# Side-chain swaps in an antibody against a cell wall-binding protein

The target is a cell wall-binding protein from Gammaproteobacteria: MKTYAFATLIASIFLLSGCTGEPSEQDIYTAMNKVVEQTNAIVKSIAGKDVPKDALRELKSVKKHDCVKVSDKSYKCNVTAIVDNEKRTAAVTLVKTDDGWQVVDK

The starting antibody Fv, numbered sequentially along each chain: VH: QVQLQQSGPRLVRPSQTLSLTCAISGDSILSLPSAWNWIRQSPSRGLEWLGYTYFFLFWENDYAVSVKSRITVNPDTSRNQFTLQLNSVTPEDTALYYCARWDVNSGIDYWGQGTLVTVSS VL: QSALTQPASVSGSPGQSITISCTGTSSDVVYLETVSWYQQHPDKAPKVLLYYVSHRPSGVSSRFSGSKSGNTASLTISGLQAEDQADYHCSSLDKNRRTVFGGGTKLTVL

In silico complex, binder last:
Amino acid sequence: MKTYAFATLIASIFLLSGCTGEPSEQDIYTAMNKVVEQTNAIVKSIAGKDVPKDALRELKSVKKHDCVKVSDKSYKCNVTAIVDNEKRTAAVTLVKTDDGWQVVDK
Amino acid sequence: QVQLQQSGPRLVRPSQTLSLTCAISGDSILSLPSAWNWIRQSPSRGLEWLGYTYFFLFWENDYAVSVKSRITVNPDTSRNQFTLQLNSVTPEDTALYYCARWDVNSGIDYWGQGTLVTVSS
Amino acid sequence: QSALTQPASVSGSPGQSITISCTGTSSDVVYLETVSWYQQHPDKAPKVLLYYVSHRPSGVSSRFSGSKSGNTASLTISGLQAEDQADYHCSSLDKNRRTVFGGGTKLTVL
Repeated sequence: MKTYAFATLIASIFLLSGCTGEPSEQDIYTAMNKVVEQTNAIVKSIAGKDVPKDALRELKSVKKHDCVKVSDKSYKCNVTAIVDNEKRTAAVTLVKTDDGWQVVDK
Repeated sequence: QVQLQQSGPRLVRPSQTLSLTCAISGDSILSLPSAWNWIRQSPSRGLEWLGYTYFFLFWENDYAVSVKSRITVNPDTSRNQFTLQLNSVTPEDTALYYCARWDVNSGIDYWGQGTLVTVSS
Repeated sequence: QSALTQPASVSGSPGQSITISCTGTSSDVVYLETVSWYQQHPDKAPKVLLYYVSHRPSGVSSRFSGSKSGNTASLTISGLQAEDQADYHCSSLDKNRRTVFGGGTKLTVL
């Protein structure tokens, strides 16, 4: 049974109270990987178990470079990501929501 | 109800650039999991996928190998539309051009009305 | 270059069932699990009939069904009607997630 690890809140609570406006590298990875997992889940629900692994998307890593605040809850961050075994440096925009950071188009 | 409306010239001279526009209503160009495609059709080659633009984490594009050196597909989020540019056209590029939405839940489910482009002197 | 092969034409009589095939020319080039089928009447854009082999969008008649066996996907039209006379196209994704179309099949209803 595969279970995604969630950071424990006890240690994170103490550390987060001092840190932040902008998303951390882990926050960016988590937000980006949520999009990947949601996309893959839809494909699997329709195509079933016969979908080859190469037809699914994969985020292997994210490196955070810098972020610029866009609005009260939103940052545009330059990252280098490995997506589907291809390295790409680009900006992603993230919005803080009640459910954590989420990737948006602006 | 999703609708794709095409515009652009129907006659293009050899060596020039073919430019077409597809305006989207009833959906957003940013919708996941949707990709925005150009497809052409001719008697000799049938349906031929040319390329797409698609917002997945970043803007992604991919193109058919046969046209990859000459094609660009660009999103325009402010107008909710996307464009085809095909450079250095020849008479072999004469075809009926479609824009189309691909959606993971339904395949290529909405098509524009088609634009017959003739490449000729 | 198409990695999907369809017969150029098929025919049938009203009320019959017919099957149109779509065969991968190499199994490691296309993913037939992603095959979709499109109906195209003259002077009209294609219309999706099936996706992911056998899934039917809302509004498509249950007379259209799909299957896959080995390296061949199939569209079956049961209870053939005059308005089924059209061109039929299969498509699938290749290993690079690019769309590939078959050559198309003209269905004539006799």

All structures and outcomes here come from computation, and none has been measured.

## Design 1: light E33->F

Light E33, in CDR-L1, rests against target D50 and P52. With light E33->F, predicted binding improves relative to the starting antibody, the first baseline.

The phenylalanine loses target D50, keeps P52 and adds A47, V51 and A55, while light Y31 gains a hydrogen bond to the backbone of target D54. A hydrophobic ring probably suits this largely nonpolar patch better than a carboxylate beside an aspartate. The swap joins the baseline.

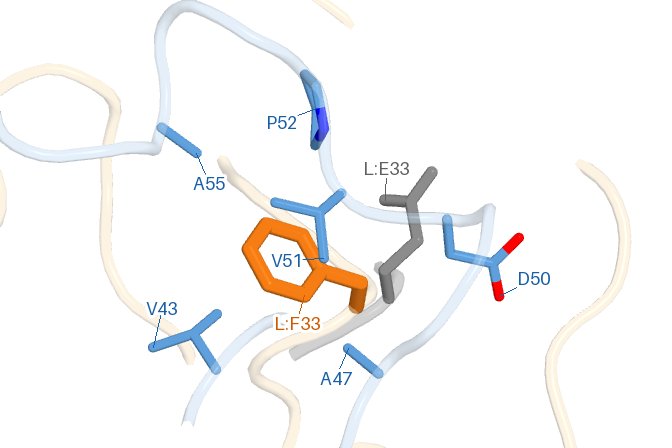
Light E33->F, with the old side chain in gray, the new one in orange, and target V43, A47, D50, V51, P52 and A55 in blue. The close-ups each come from a single predicted structure, whose polar contacts are dashed; the text counts only contacts that most of the models share.

## Design 2: heavy N105->F

Heavy N105, in CDR-H3, only grazes target I42 and I46. Carrying heavy N105->F, the antibody is predicted to bind much like the baseline.

The ring settles against both isoleucines, but the added contact brings no evident benefit, and the swap is set aside.

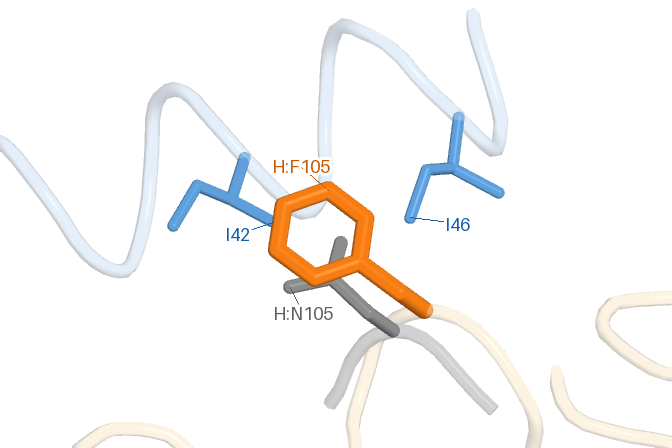
Heavy N105->F beside target I42 and I46.

## Design 3: light F33->Y/R97->Y

Light F33 covers target A47, V51, P52 and A55. Light R97, in CDR-L3, hydrogen-bonds to the target backbone at D54, A55 and L56, forms a salt bridge with D84, and lies against the like-charged R57. Introducing light F33->Y/R97->Y lowers the predicted affinity.

Light Y33 retains only target A47 and P52. Light Y97 hydrogen-bonds to target D54 and A55 but cannot replace the salt bridge. Light Y31 loses its hold on those two residues, although light K68 gains a salt bridge with target D50. Either swap could be responsible, and neither is kept.

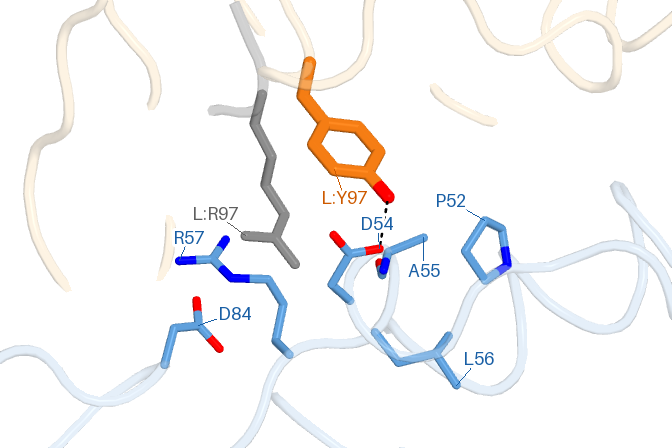
Light R97->Y among target P52, D54, A55, L56, R57 and D84.

## Design 4: heavy P33->Q

Heavy P33, in CDR-H1, makes no lasting contact with the target. In the model, heavy P33->Q seems to help.

The glutamine reaches target I42, while heavy L57 loses target V36 and heavy E60 loses its salt bridge with target R57. The gain may come from the new packing, or from freeing the loop of proline's backbone constraint. This design becomes the baseline.

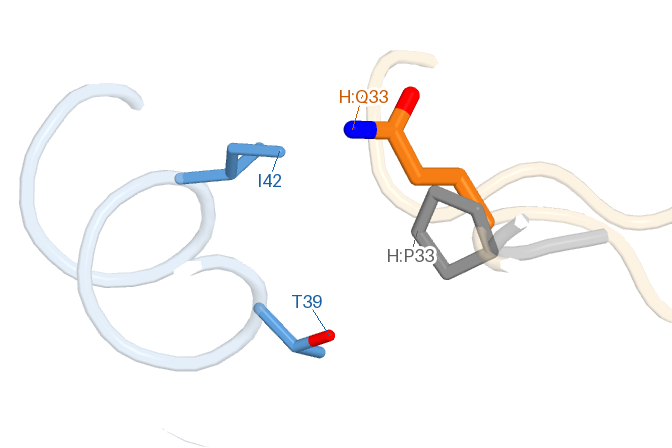
Heavy P33->Q near target T39 and I42.

## Design 5: heavy L32->I

Heavy L32 leans on target V35. In silico, the affinity of the heavy L32->I variant is on par with the baseline.

The isoleucine merely brushes target V35 and Q38, which suggests that close packing here contributes little. The baseline stands.

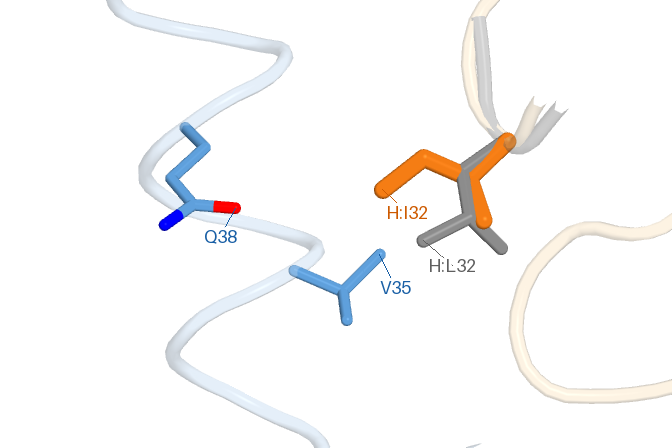
Heavy L32->I beside target V35 and Q38.

## Design 6: heavy F56->Q

Heavy F56, in CDR-H2, lies across target V35, V36, T39 and R57. For heavy F56->Q, the prediction is that binding stays about the same.

The glutamine still touches target V35 and hydrogen-bonds to T39 and R57. Nearby contacts shift, including the return of the salt bridge between heavy E60 and target R57. Polar bonds plausibly compensate for the lost aromatic packing. The swap is not adopted.

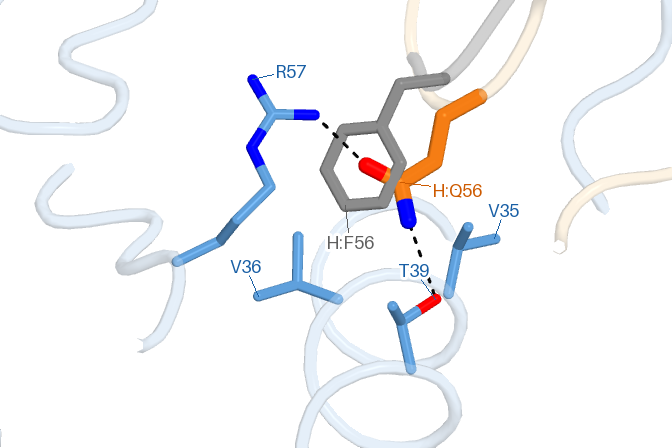
Heavy F56->Q with target V35, V36, T39 and R57.

## Design 7: heavy E60->Q/light Y31->M

In this baseline, heavy E60 forms a salt bridge with target R88. Light Y31 contacts target P52, D54 and A55 and hydrogen-bonds to the D54 backbone. With heavy E60->Q/light Y31->M, predicted binding deteriorates.

Heavy Q60 offers target R88 a hydrogen bond in place of the charge pair, light M31 keeps only target A55, and light F33 slips off target V43. Both sites give something up, so the cost cannot be assigned to one. Both swaps are dropped.

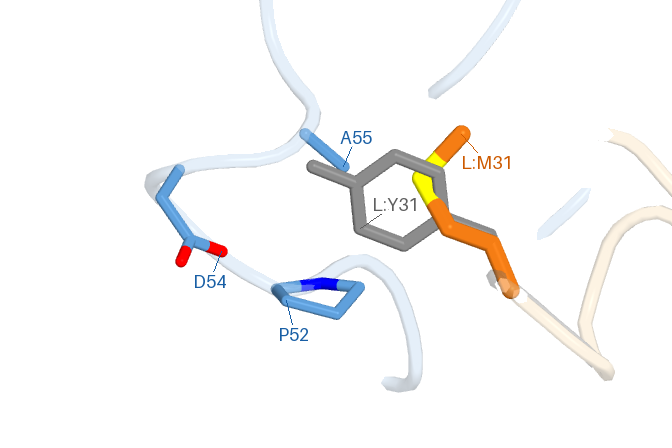
Light Y31->M beside target P52, D54 and A55.

## Design 8: light F33->G

Light F33 sits among target V43, A47, V51, P52 and A55. Carrying light F33->G, the antibody is expected to be a weaker binder than the baseline.

Glycine scarcely reaches target D50 and P52, and light Y31 loses target A55 and its bond to the D54 backbone. Heavy V104 picks up target V43, apparently too little to compensate. The ring probably both covers the patch and steadies light Y31, and it stays.

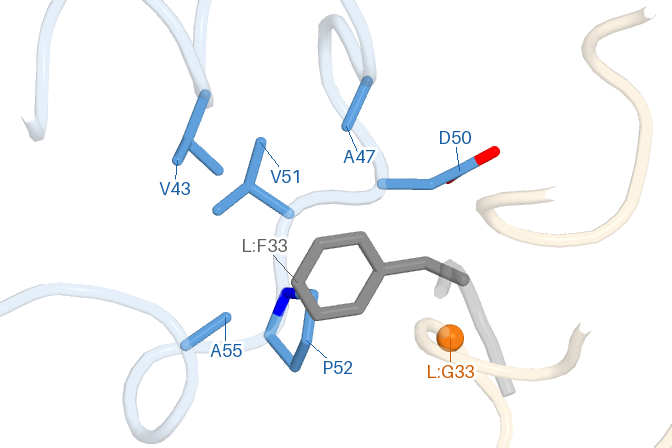
Light F33->G with target V43, A47, D50, V51, P52 and A55.

## Design 9: light R97->E

Light R97 bonds to the backbone of target A55 and L56, pairs with D84 and rests against R57. Introducing light R97->E decreases the computed affinity.

The glutamate finds no stable partner. Light Y31 also loses target D54, and heavy L57 loses target V83. Although the reversal removes a like-charge pairing with target R57, the backbone carbonyls and target D84 appear to favor a positive hydrogen-bond donor. Arginine is retained.

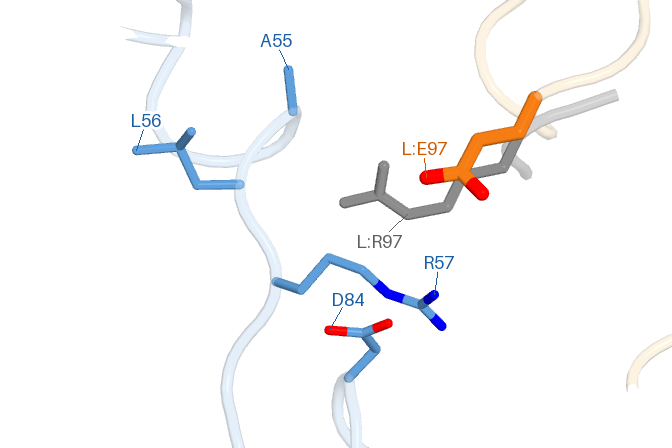
Light R97->E with target A55, L56, R57 and D84.

## Design 10: heavy F58->Y

Heavy F58, in CDR-H2, fits between target M32, on a helix, and the strand residues V79, A81, R88, A90 and V92. Heavy F58->Y seems to do nothing to predicted binding.

The tyrosine keeps only target R88 and A90. Meanwhile heavy L57 regains target V36, and heavy E60 switches from target R88 to R57. These shifts may offset the loss, though the contacts do not clearly explain the tolerance. The baseline is unchanged.

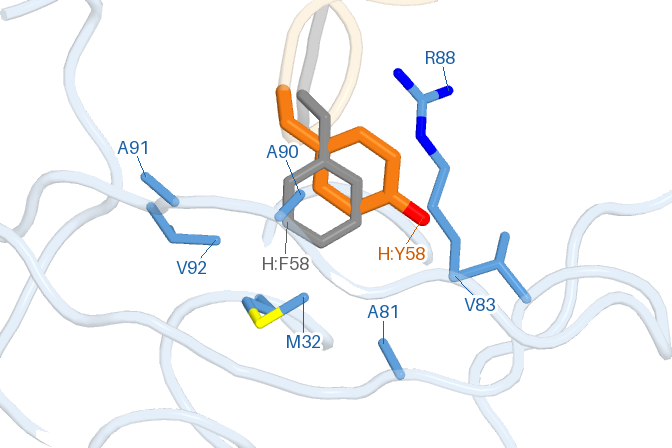
Heavy F58->Y among target M32, A81, R88, A90 and V92.

## Design 11: heavy F58->Y/light F33->Y

Heavy F58 occupies the site between target M32 and the strands, while light F33 covers target V43, A47, V51, P52 and A55. In silico, the affinity of heavy F58->Y/light F33->Y falls far below the baseline.

Heavy Y58 touches target V83, R88 and A90, and light Y33 loses only target V43. The salt bridge from heavy E60 to target R88 disappears, as does the bond from light R97 to the target L56 backbone. Since the heavy swap alone is neutral, the light swap is implicated, by itself or in combination. A hydroxyl may be costly to bury against nonpolar residues, but the contacts hardly explain so large a drop. Neither swap is kept.

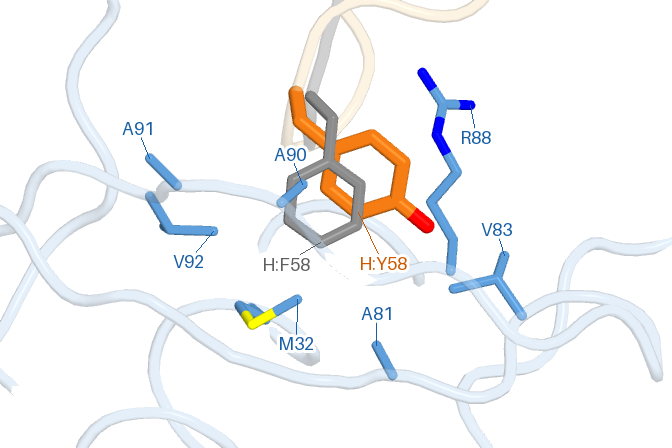
Heavy F58->Y in the paired design, with target M32, A81, V83, R88, A90 and V92.

## Design 12: heavy L32->S/N105->A

Heavy L32 contacts target V35, and heavy N105 skims target I42 and I46. For heavy L32->S/N105->A, the prediction is better binding.

Both new residues touch only lightly: heavy S32 at target V35 and T39, and heavy A105 at the same two isoleucines. Heavy E60 trades target R88 for R57. Smaller side chains might let the loops settle more easily, but the contacts offer no clear cause, and neither swap can be credited alone. Both enter the baseline.

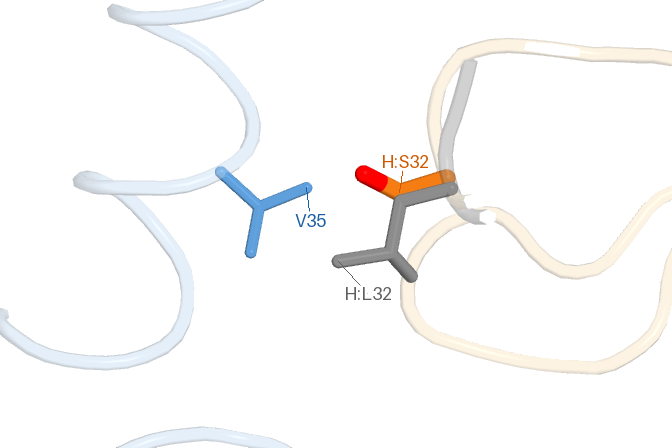
Heavy L32->S beside target V35.

## Design 13: light F33->L/R97->K

Light F33 still spans target V43, A47, V51, P52 and A55, and light R97 engages target A55, L56, R57 and D84. With light F33->L/R97->K, modelled binding deteriorates relative to the baseline.

The leucine holds only target A47. The lysine makes glancing contact with target D54 through R57, without arginine's hydrogen bonds or salt bridge, and light Y31 loses its bond to target D54. Preserving hydrophobicity and charge is apparently not enough, so shape probably matters at one or both sites. The pair is discarded.

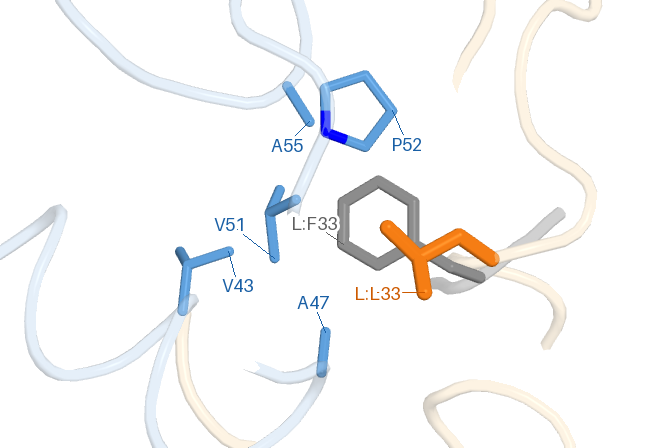
Light F33->L with target V43, A47, V51, P52 and A55.

## Design 14: heavy F56->N

Heavy F56 rests on target V35, V36, T39 and R57. Introducing heavy F56->N reduces the predicted affinity.

The asparagine only grazes target V35 and T39. Heavy F55, L57 and F58 lose target D105, V83 and V92 respectively, although heavy L57 gains target V103 and heavy E60 pairs with target R88. One methylene shorter than the tolerated glutamine, asparagine probably lacks the reach to replace packing with hydrogen bonds. Phenylalanine remains.

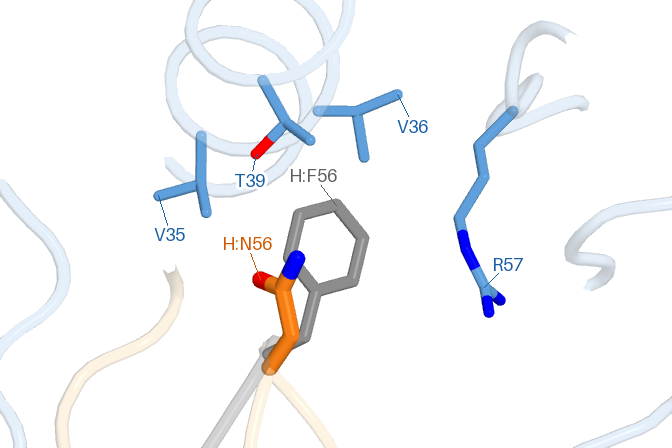
Heavy F56->N with target V35, V36, T39 and R57.

## Design 15: heavy S32->R/W59->R

Heavy S32 lightly touches target V35 and T39, and heavy W59 makes a backbone hydrogen bond to target R88. The heavy S32->R/W59->R change seems to leave predicted binding where it is.

Heavy R32 lies against target V35 and V103 and forms a salt bridge with D105, while heavy R59 has no persistent contact. Heavy L57 regains target V36. Gains and losses may cancel, or neither may matter much. The swaps are not carried forward.

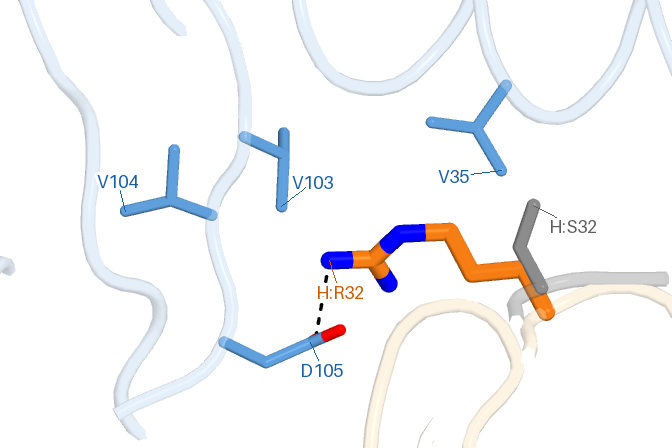
Heavy S32->R with target V35, V103, V104 and D105.

## What this target wants from a binder

The best antibody overall is design 12, which carries light E33->F and heavy L32->S/P33->Q/N105->A and is predicted to bind far better than the start.

Its sequence: VH: QVQLQQSGPRLVRPSQTLSLTCAISGDSILSSQSAWNWIRQSPSRGLEWLGYTYFFLFWENDYAVSVKSRITVNPDTSRNQFTLQLNSVTPEDTALYYCARWDVASGIDYWGQGTLVTVSS VL: QSALTQPASVSGSPGQSITISCTGTSSDVVYLFTVSWYQQHPDKAPKVLLYYVSHRPSGVSSRFSGSKSGNTASLTISGLQAEDQADYHCSSLDKNRRTVFGGGTKLTVL

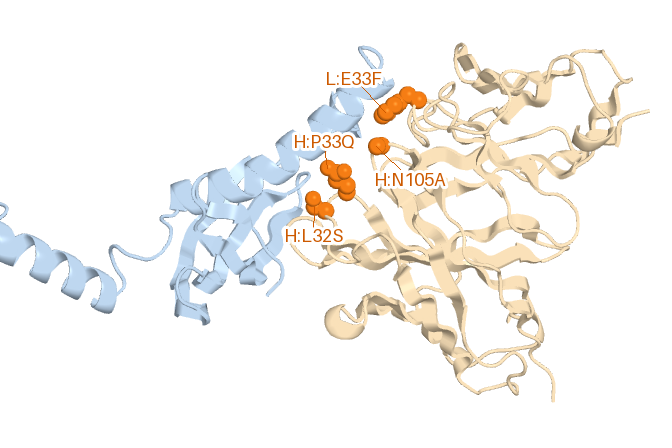
The final complex, with the target in pale blue, the antibody in pale orange, and the side chains that differ from the start as orange spheres.

On the light chain, the predictions favor phenylalanine at 33, covering the nonpolar patch of target V43, A47, V51, P52 and A55. They also favor arginine at light 97, reaching the target backbone and D84 despite the neighboring R57. Light Y31 loses its bond to target D54 in several poorer designs, though it is never varied alone.

On the heavy chain, CDR-H2 supplies a broad, mostly hydrophobic contact. Heavy 56 does best with a side chain long enough to pack or hydrogen-bond, such as phenylalanine or glutamine, and heavy 58 accepts phenylalanine or, as a lone swap, tyrosine. Glutamine is preferred to proline at heavy 33. Heavy 32 and 105 are permissive, with serine and alanine favored as a pair and no evident reward for bulk.

The predictions argue against glycine or glutamate at light 33, glutamate at light 97 and asparagine at heavy 56. They also disfavor two conservative-looking pairs, light F33->L/R97->K and especially heavy F58->Y/light F33->Y.